# Minibinder design against a Eubacteriales VRR-NUC protein

The target was a VRR-NUC domain-containing protein from Eubacteriales, possibly a single domain of it. All structures and binding outcomes here were computed, not measured.

Target sequence: MKINKETQEQIAIMDWCRWQENHYPELKMIFHIVNEGKRSSRVGVELQKMGMKRGIPDICLPVPNAEYHGLYIELKADKTKRISKEQKEWLEKLSSYRYKAVRANGADEAIGIIKEYLNIKERW

Starting 94-residue binder: MEEARREIIRMAREAIERAAREGRKEYTFPIVDDLILSLPDREREELLRELDEKGREGRSYMSYGGRYYRVLLKRVGPLTFRVKLEEVSPEEAQ

Co-folded model of the target and the binder:
Amino acid sequence: MKINKETQEQIAIMDWCRWQENHYPELKMIFHIVNEGKRSSRVGVELQKMGMKRGIPDICLPVPNAEYHGLYIELKADKTKRISKEQKEWLEKLSSYRYKAVRANGADEAIGIIKEYLNIKERW
Amino acid sequence: MEEARREIIRMAREAIERAAREGRKEYTFPIVDDLILSLPDREREELLRELDEKGREGRSYMSYGGRYYRVLLKRVGPLTFRVKLEEVSPEEAQ
């Protein structure tokens, strides 16, 4: 079975974070916000009533740094992918509440953002 | 176990070629597909450790677009590797 490109990038990010936990325990708090997947219309209604919302970023690190209350990342497989209107609105609103809320194109860009946010030093 | 080793090598080779094609000096990618994920943990760990050990030696070379690269590969997560391409002279690449 094929795993799509964006999912591969997501896996690489979280997998890297898992190994970094030993040195940077803040990364134990990072998580993927699950908002994708096929579902029946009945399950879809249930999820919406439980508070599921469209366009929420893919990754959350709910740990403050000196400048921001937390980090949100909207992940795209590469720079050619569009951000939806809902996704853009979430990034803007999160930023207005002093979260670092940014788009990342691929795993290496997302990892770079996380390293800068936490001041992580990594040899190559 | 031989099938899984071949698939891991294929996935690594594909990632290395993508890095070269996109002009990237570094590229982080996961070794994930159904075959690899279905392996017992011990067997999967052995194969990924093999790849890490071989990749860190820095004795692999490739060419792309008339340029030559030394290929380094390092494990950076349980299922995840980073490739580094360092441009070298044709003489070094043999």
């Amino acid at each position: 079975m094929k795993i799509n490109k964006e999912t591969q990038e997501q896996i690489a990010i979280m997998d890297w974070c898992r190994w970094q936990e030993n040195h940077y325990p803040e990364l134990k708090m990072i998580f993927h916000i699950v908002n994708e997947g096929k579902r029946s219309s009945r399950v879809g209604v249930e999820l919406q009533k439980m508070g599921m919302k469209r366009g929420i970023p893919d990754i959350c690190l709910p740990v403050p740094n000196a400048e921001y209350h937390g980090l949100y990342i909207e992940l795209k497989a590469d720079k050619t992918k569009r951000i939806s209107k809902e996704q853009k609105e979430w990034l803007e609103k999160l930023s207005s509440y002093r979260y670092k809320a940014v788009r990342a194109n691929g795993a290496d860009e997302a990892i770079g953002i996380i390293k800068e946010y936490l001041n992580i030093k990594e040899r190559w | 176990m031989e099938e899984a080793r071949r698939e891991i090598i294929r996935m690594a080779r594909e990632a290395i070629e993508r890095a070269a094609r996109e002009g990237r000096k570094e590229y982080t990618f996961p070794i994930v597909d159904d075959l690899i994920l279905s392996l017992p943990d011990r067997e999967r760990e052995e194969l990924l450790r093999e790849l890490d050990e071989k990749g860190r030696e820095g004795r692999s070379y490739m060419s792309y677009g008339g340029r030559y690269y030394r290929v380094l590969l390092k494990r950076v997560g349980p299922l995840t590797f980073r490739v580094k391409l360092e441009e070298v002279s044709p003489e070094e690449a043999q």

The target's site spanned two helical stretches, Q8 to W19 and A107 to I111, along with I3 and the tail from E122 to W124. The binder met it mainly through strands and loops. Each candidate was made from the best design so far, called the reference, and compared with it. All substitutions were in the binder.

## 1. F29I/P78A

F29I/P78A underperformed the starting design in silico. Strand residue 29 lost its faint contact with target A12. In the loop, A78 still lay against target W19 but traded proline's packing on target D15 for a backbone hydrogen bond. Neither substitution was isolated, and both were dropped.

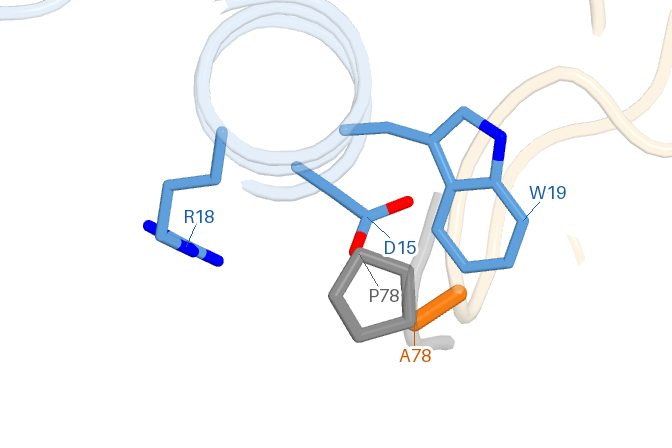
P78A near target D15, R18 and W19, with the old side chain gray, the new one orange and target residues blue. Only one of the repeated predictions is pictured each time, with dashes for its possible hydrogen bonds; only those that persist from model to model count as bonds in the text.

## 2. P78R/K84R

This pair outperformed the reference in silico and replaced it. R78 gave up packing on target D15 and W19 for a backbone hydrogen bond to D15, while strand residue 84 stayed against target W124. A78 had made that bond too, so the bond alone was an unlikely explanation. Arginine's flat, charged tip may have suited the tryptophan.

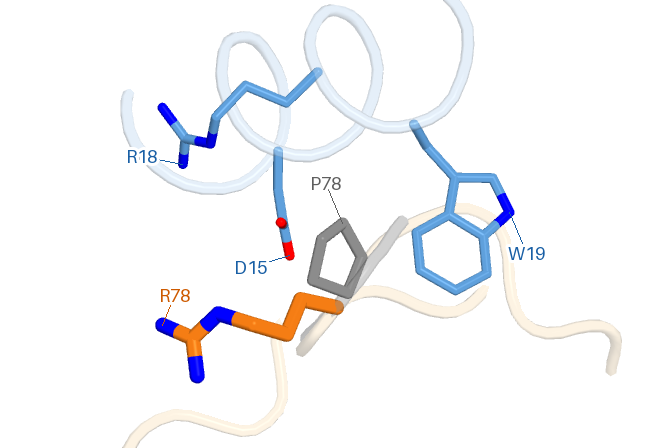
P78R beside target D15, R18 and W19.

## 3. V76F/R84M

V76F/R84M underperformed by a wide margin in silico. F76 packed against target W16 as valine had, but M84 only grazed target W124. Binder L72 also left W124, and binder R82 switched its salt bridge from target E122 to D108, suggesting a looser hold on the tail.

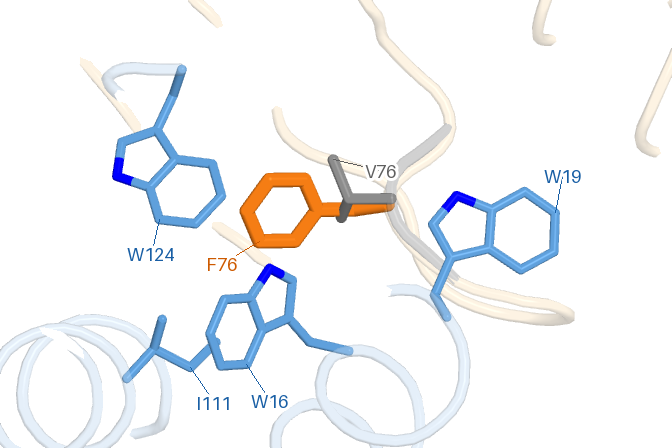
V76F among target W16, W19, I111 and W124.

## 4. E26D/K74Q

With E26D/K74Q, the candidate heavily underperformed in silico. No reliable binding pose emerged. Of the original strand residues, E26 had only brushed target D108 and W124, whereas K74 had packed against W124, making the lysine the likelier loss.

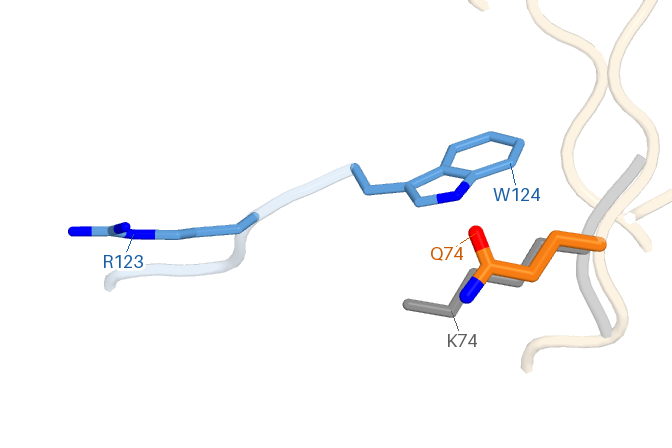
K74Q near target R123 and W124, with the variant laid onto the earlier design's pose.

## 5. L72I/R82Q

L72I/R82Q greatly underperformed the reference in silico. Both strand positions still lay against target W124, but residue 82 exchanged its salt bridge to target E122 for a hydrogen bond to W124. A neutral amide was perhaps a poor replacement for the charge pair.

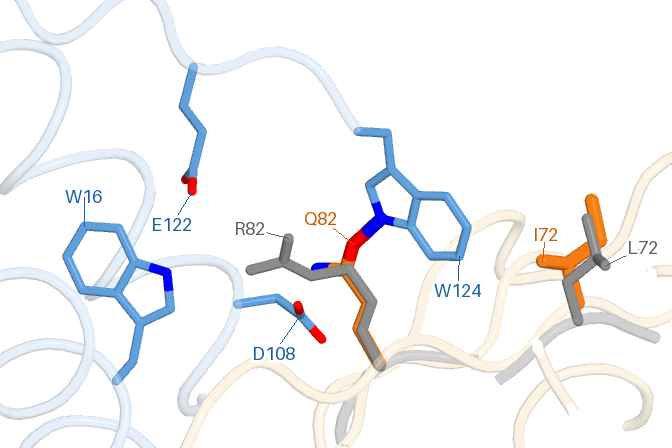
R82Q and L72I with target W16, D108, E122 and W124.

## 6. L37Y/T80V

In silico, L37Y/T80V underperformed badly. Helix residue 37 went from grazing target I3 to packing against it. V80 kept threonine's packing on target A12 and D15 but lost both the side-chain and backbone hydrogen bonds to D15. Valine has no hydroxyl to offer that carboxylate, which may have contributed.

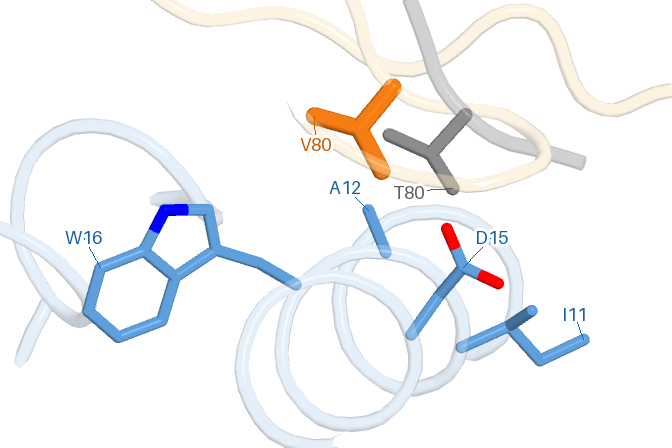
T80V facing target I11, A12, D15 and W16.

## 7. R75G/R84N

The R75G/R84N candidate underperformed in silico. Both arginines had rested on target tryptophans: G75 now hardly reached W19, and N84 had no lasting target contact. Binder L72 also came off W124. The shorter residues probably left these rings less covered.

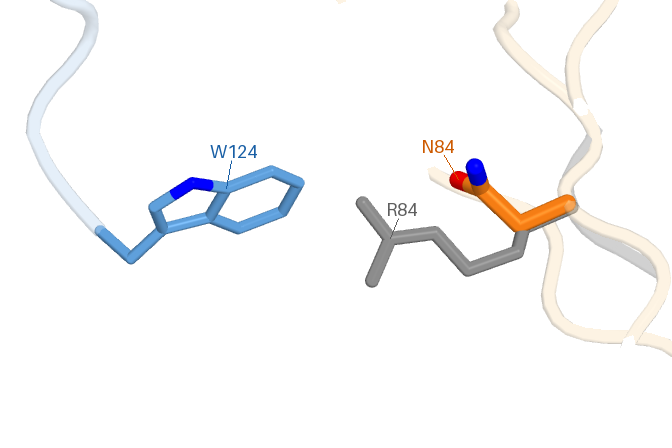
R84N next to target W124.

## 8. G77P/T80S

G77P/T80S underperformed sharply in silico. S80 retained threonine's packing and hydrogen bonds, and loop residue 77 remained marginal to the interface, so their own contacts did not explain the result. Elsewhere, binder R75 left target W19 and binder T28 lost its side-chain bond to target D108. Proline may have distorted the loop.

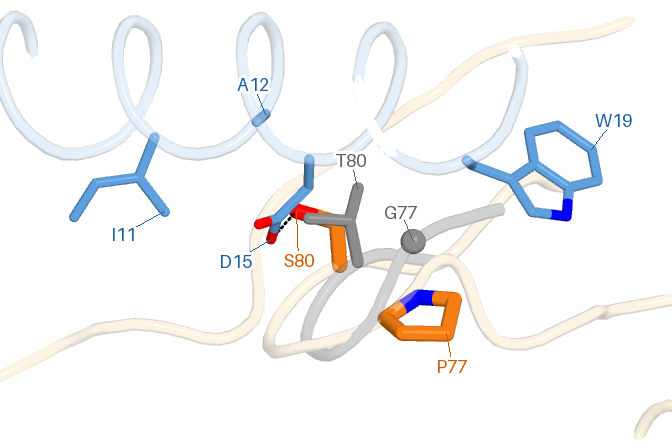
T80S and G77P with target I11, A12, D15 and W19.

## 9. Y27F/L37E/K74L

This triple substitution substantially underperformed in silico. Without a hydroxyl, strand residue 27 lost its hydrogen bond to target K5, and E37 lost leucine's slight contact with target I3. L74 still packed against target W124, but without lysine's charge, while binder R82 again moved from target E122 to D108.

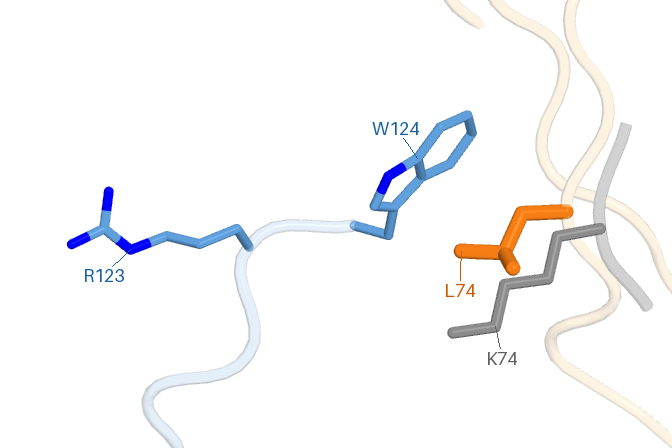
K74L beside target R123 and W124.

## 10. R18P/R75V

R18P/R75V underperformed the reference severely in silico. Binder residue 18 no longer sat near the like charge of target K5, and V75 maintained the packing on target W19. These contacts offered no explanation, although proline could have disrupted the binder's first helix.

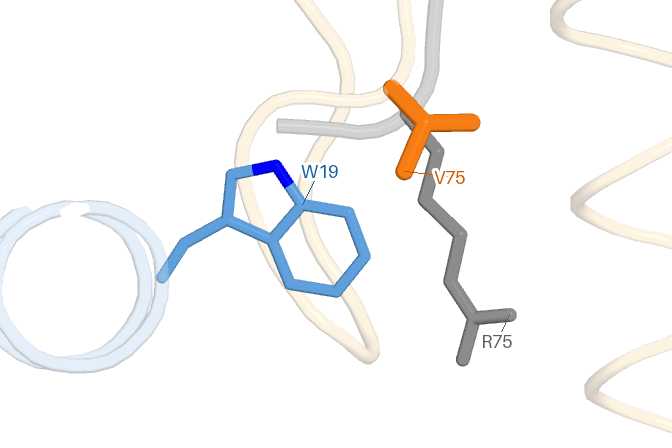
R75V next to target W19.

## 11. R24N/Y27N/R78L

A large underperformance in silico followed R24N/Y27N/R78L. Loop residue 24 lost its salt bridge to target D108, and residue 27 its hydrogen bond to target K5. L78 kept the backbone bond to target D15, which pointed tentatively to the two lost polar contacts.

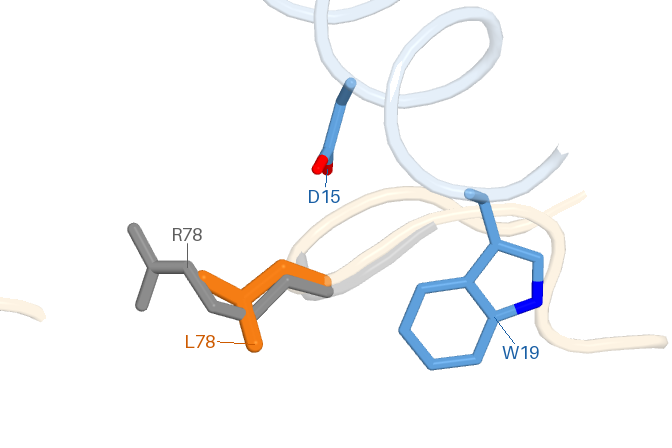
R78L beside target D15 and W19.

## 12. T28R/D34V

T28R/D34V strongly underperformed in silico. The complex could not be modelled with confidence. Strand residue T28 had hydrogen-bonded to target D108 through both backbone and side chain, and helix residue D34 had bonded to the backbone of target M1. Arginine may have been too bulky for threonine's place.

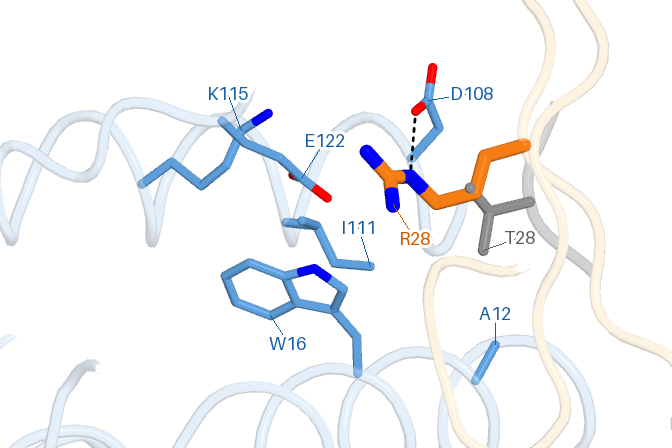
T28R among target A12, W16, D108, I111, K115 and E122.

## 13. Y27R/D33E/D34E

Y27R/D33E/D34E outperformed the reference in silico and was carried forward. R27 replaced the hydrogen bond to target K5 with salt bridges to target E9 and D108. Binder R18 moved from K5 to pair with E9 and bond to the backbone of target A77, while binder R24 shifted from D108 to target E109.

Residue 33 stayed out of steady contact and E34 let go of target M1, so that contact appeared dispensable. The better charge matching plausibly helped, though no substitution was tested alone.

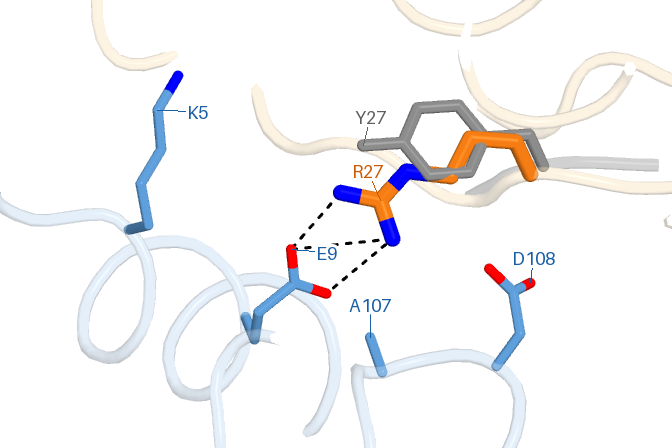
Y27R with target K5, E9, A107 and D108.

## 14. K74E/R82W

K74E/R82W underperformed the new reference drastically in silico. It yielded no trustworthy pose. K74 had hydrogen-bonded to the backbone of target R123 and W124, R82 had paired with target E122, and both had packed on W124. Reversing one positive charge and removing the other probably suited this tail poorly.

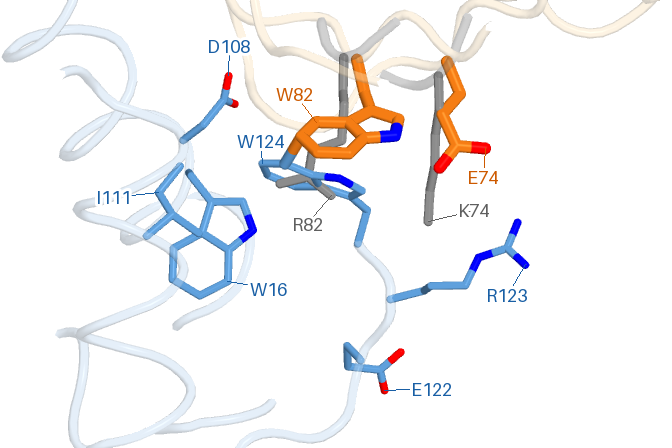
R82W and K74E among target W16, D108, I111, E122, R123 and W124.

## 15. V32F/R78Q/R84K

Together, V32F/R78Q/R84K underperformed in silico. Loop residue 32 stayed on target I3 but swapped target Q8 for I11. Q78 and K84 preserved the reference's contacts, which by now included residue 78 against target W19. Farther away, binder R18 lost target E9 and A77, and binder R24 returned to target D108, hinting at a shifted pose.

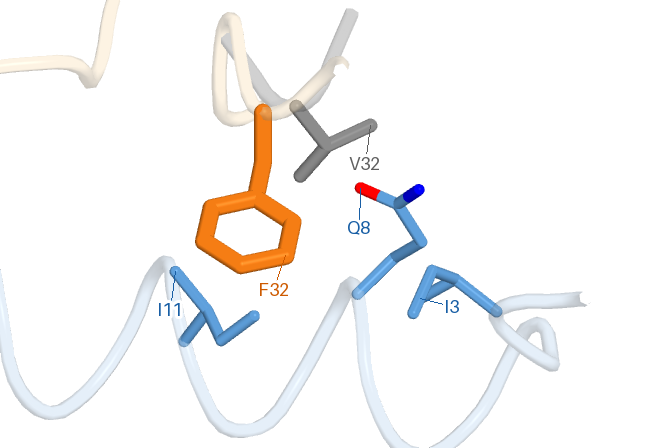
V32F near target I3, Q8 and I11.

## 16. V32H/K74F/R78H

Against the reference, V32H/K74F/R78H underperformed steeply in silico. H32 packed on target I11 instead of I3 and Q8, and H78 kept arginine's contacts. F74 lay against target W124 but, lacking an amine, lost the hydrogen bonds to the tail's backbone. Binder R27 also lost target D108, and binder V76 left target W16.

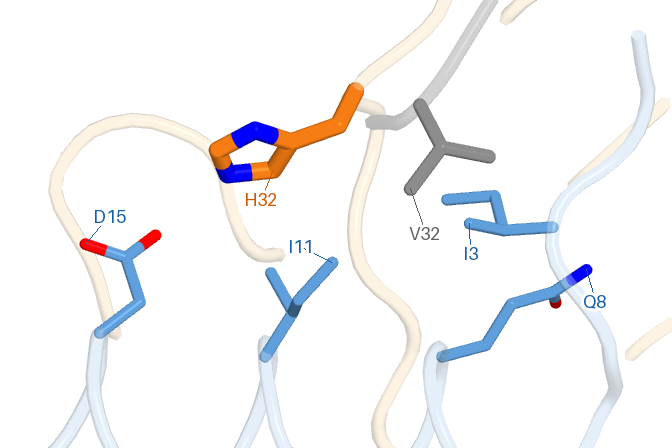
V32H near target I3, Q8, I11 and D15.

## 17. R27F/L79A

R27F/L79A underperformed by a large margin in silico. Loop residue 79 kept its backbone bond to target D15, but F27 could not form arginine's salt bridges to target E9 and D108. Binder R18 and R24 lost their acidic partners too, suggesting that these charge pairs supported one another.

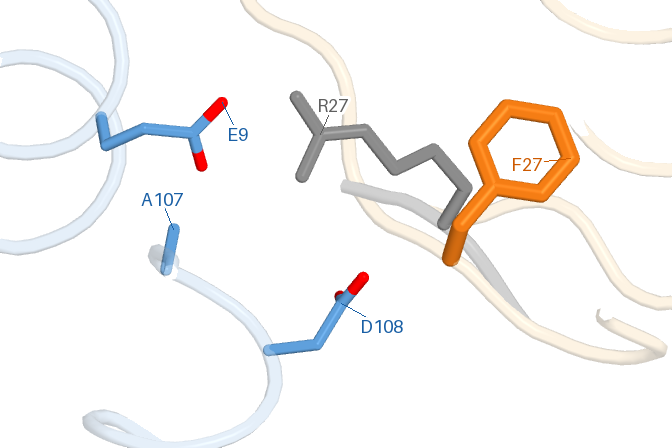
R27F facing target E9, A107 and D108.

## 18. R27L/R84E

In silico, R27L/R84E greatly underperformed. L27 likewise lost both salt bridges and only skimmed target D108. E84 no longer held target W124, and binder L72 left that ring as well. A carboxylate was probably a poor partner for its electron-rich face.

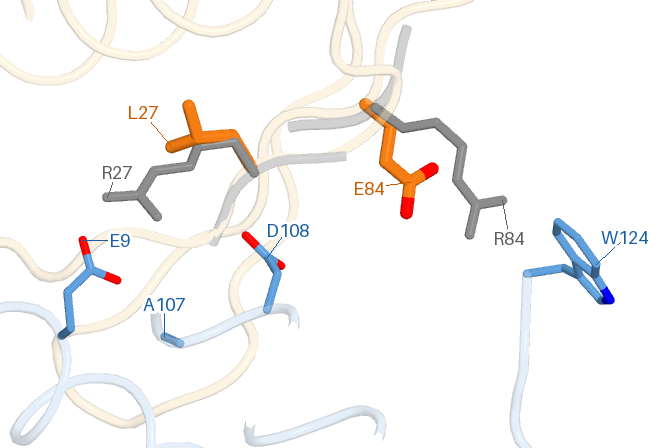
R27L and R84E with target E9, A107, D108 and W124.

## What the predictions favored

The best design was candidate 13, carrying Y27R/D33E/D34E/P78R/K84R. It far outperformed the start in silico, with a confidently predicted interface.

Final sequence: MEEARREIIRMAREAIERAAREGRKERTFPIVEELILSLPDREREELLRELDEKGREGRSYMSYGGRYYRVLLKRVGRLTFRVRLEEVSPEEAQ

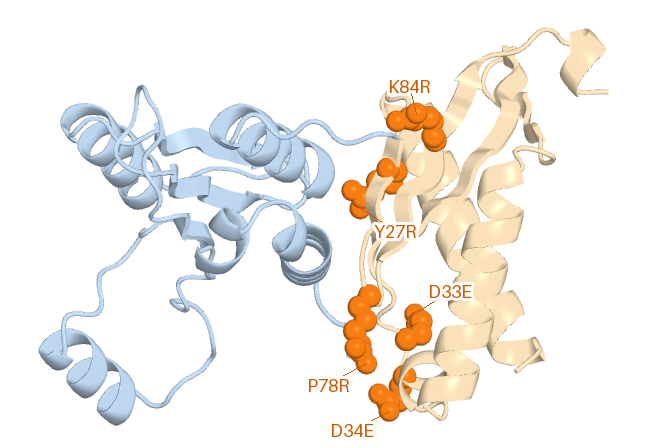
The final complex, with the target pale blue, the binder pale orange and side chains that differ from the start as orange spheres.

Because substitutions always came in groups, preferences at single positions remained inferences. The predictions favored arginines at binder positions 18, 24 and 27, facing target E9, D108 and E109. At the target's tail they favored long, positive side chains: binder K74 bonding to the backbone, R82 pairing with E122, and both joining R84 and L72 against W124.

Between these regions, the models favored compact residues. Binder T28 and T80 hydrogen-bonded to target D108 and D15, respectively, and the backbone of binder residues 78 to 80 also engaged D15. Binder P30 and V32 covered target I3, Q8, I11 and A12, while binder V76 met target W16, and binder R75 and R78 met target W19.

The predictions argued against removing or reversing the binder's positive charges, replacing either threonine, enlarging position 32 or 76, and introducing proline at 18 or 77. Hydrophobic packing alone did not appear to replace the charge pairs and hydrogen bonds this site favored.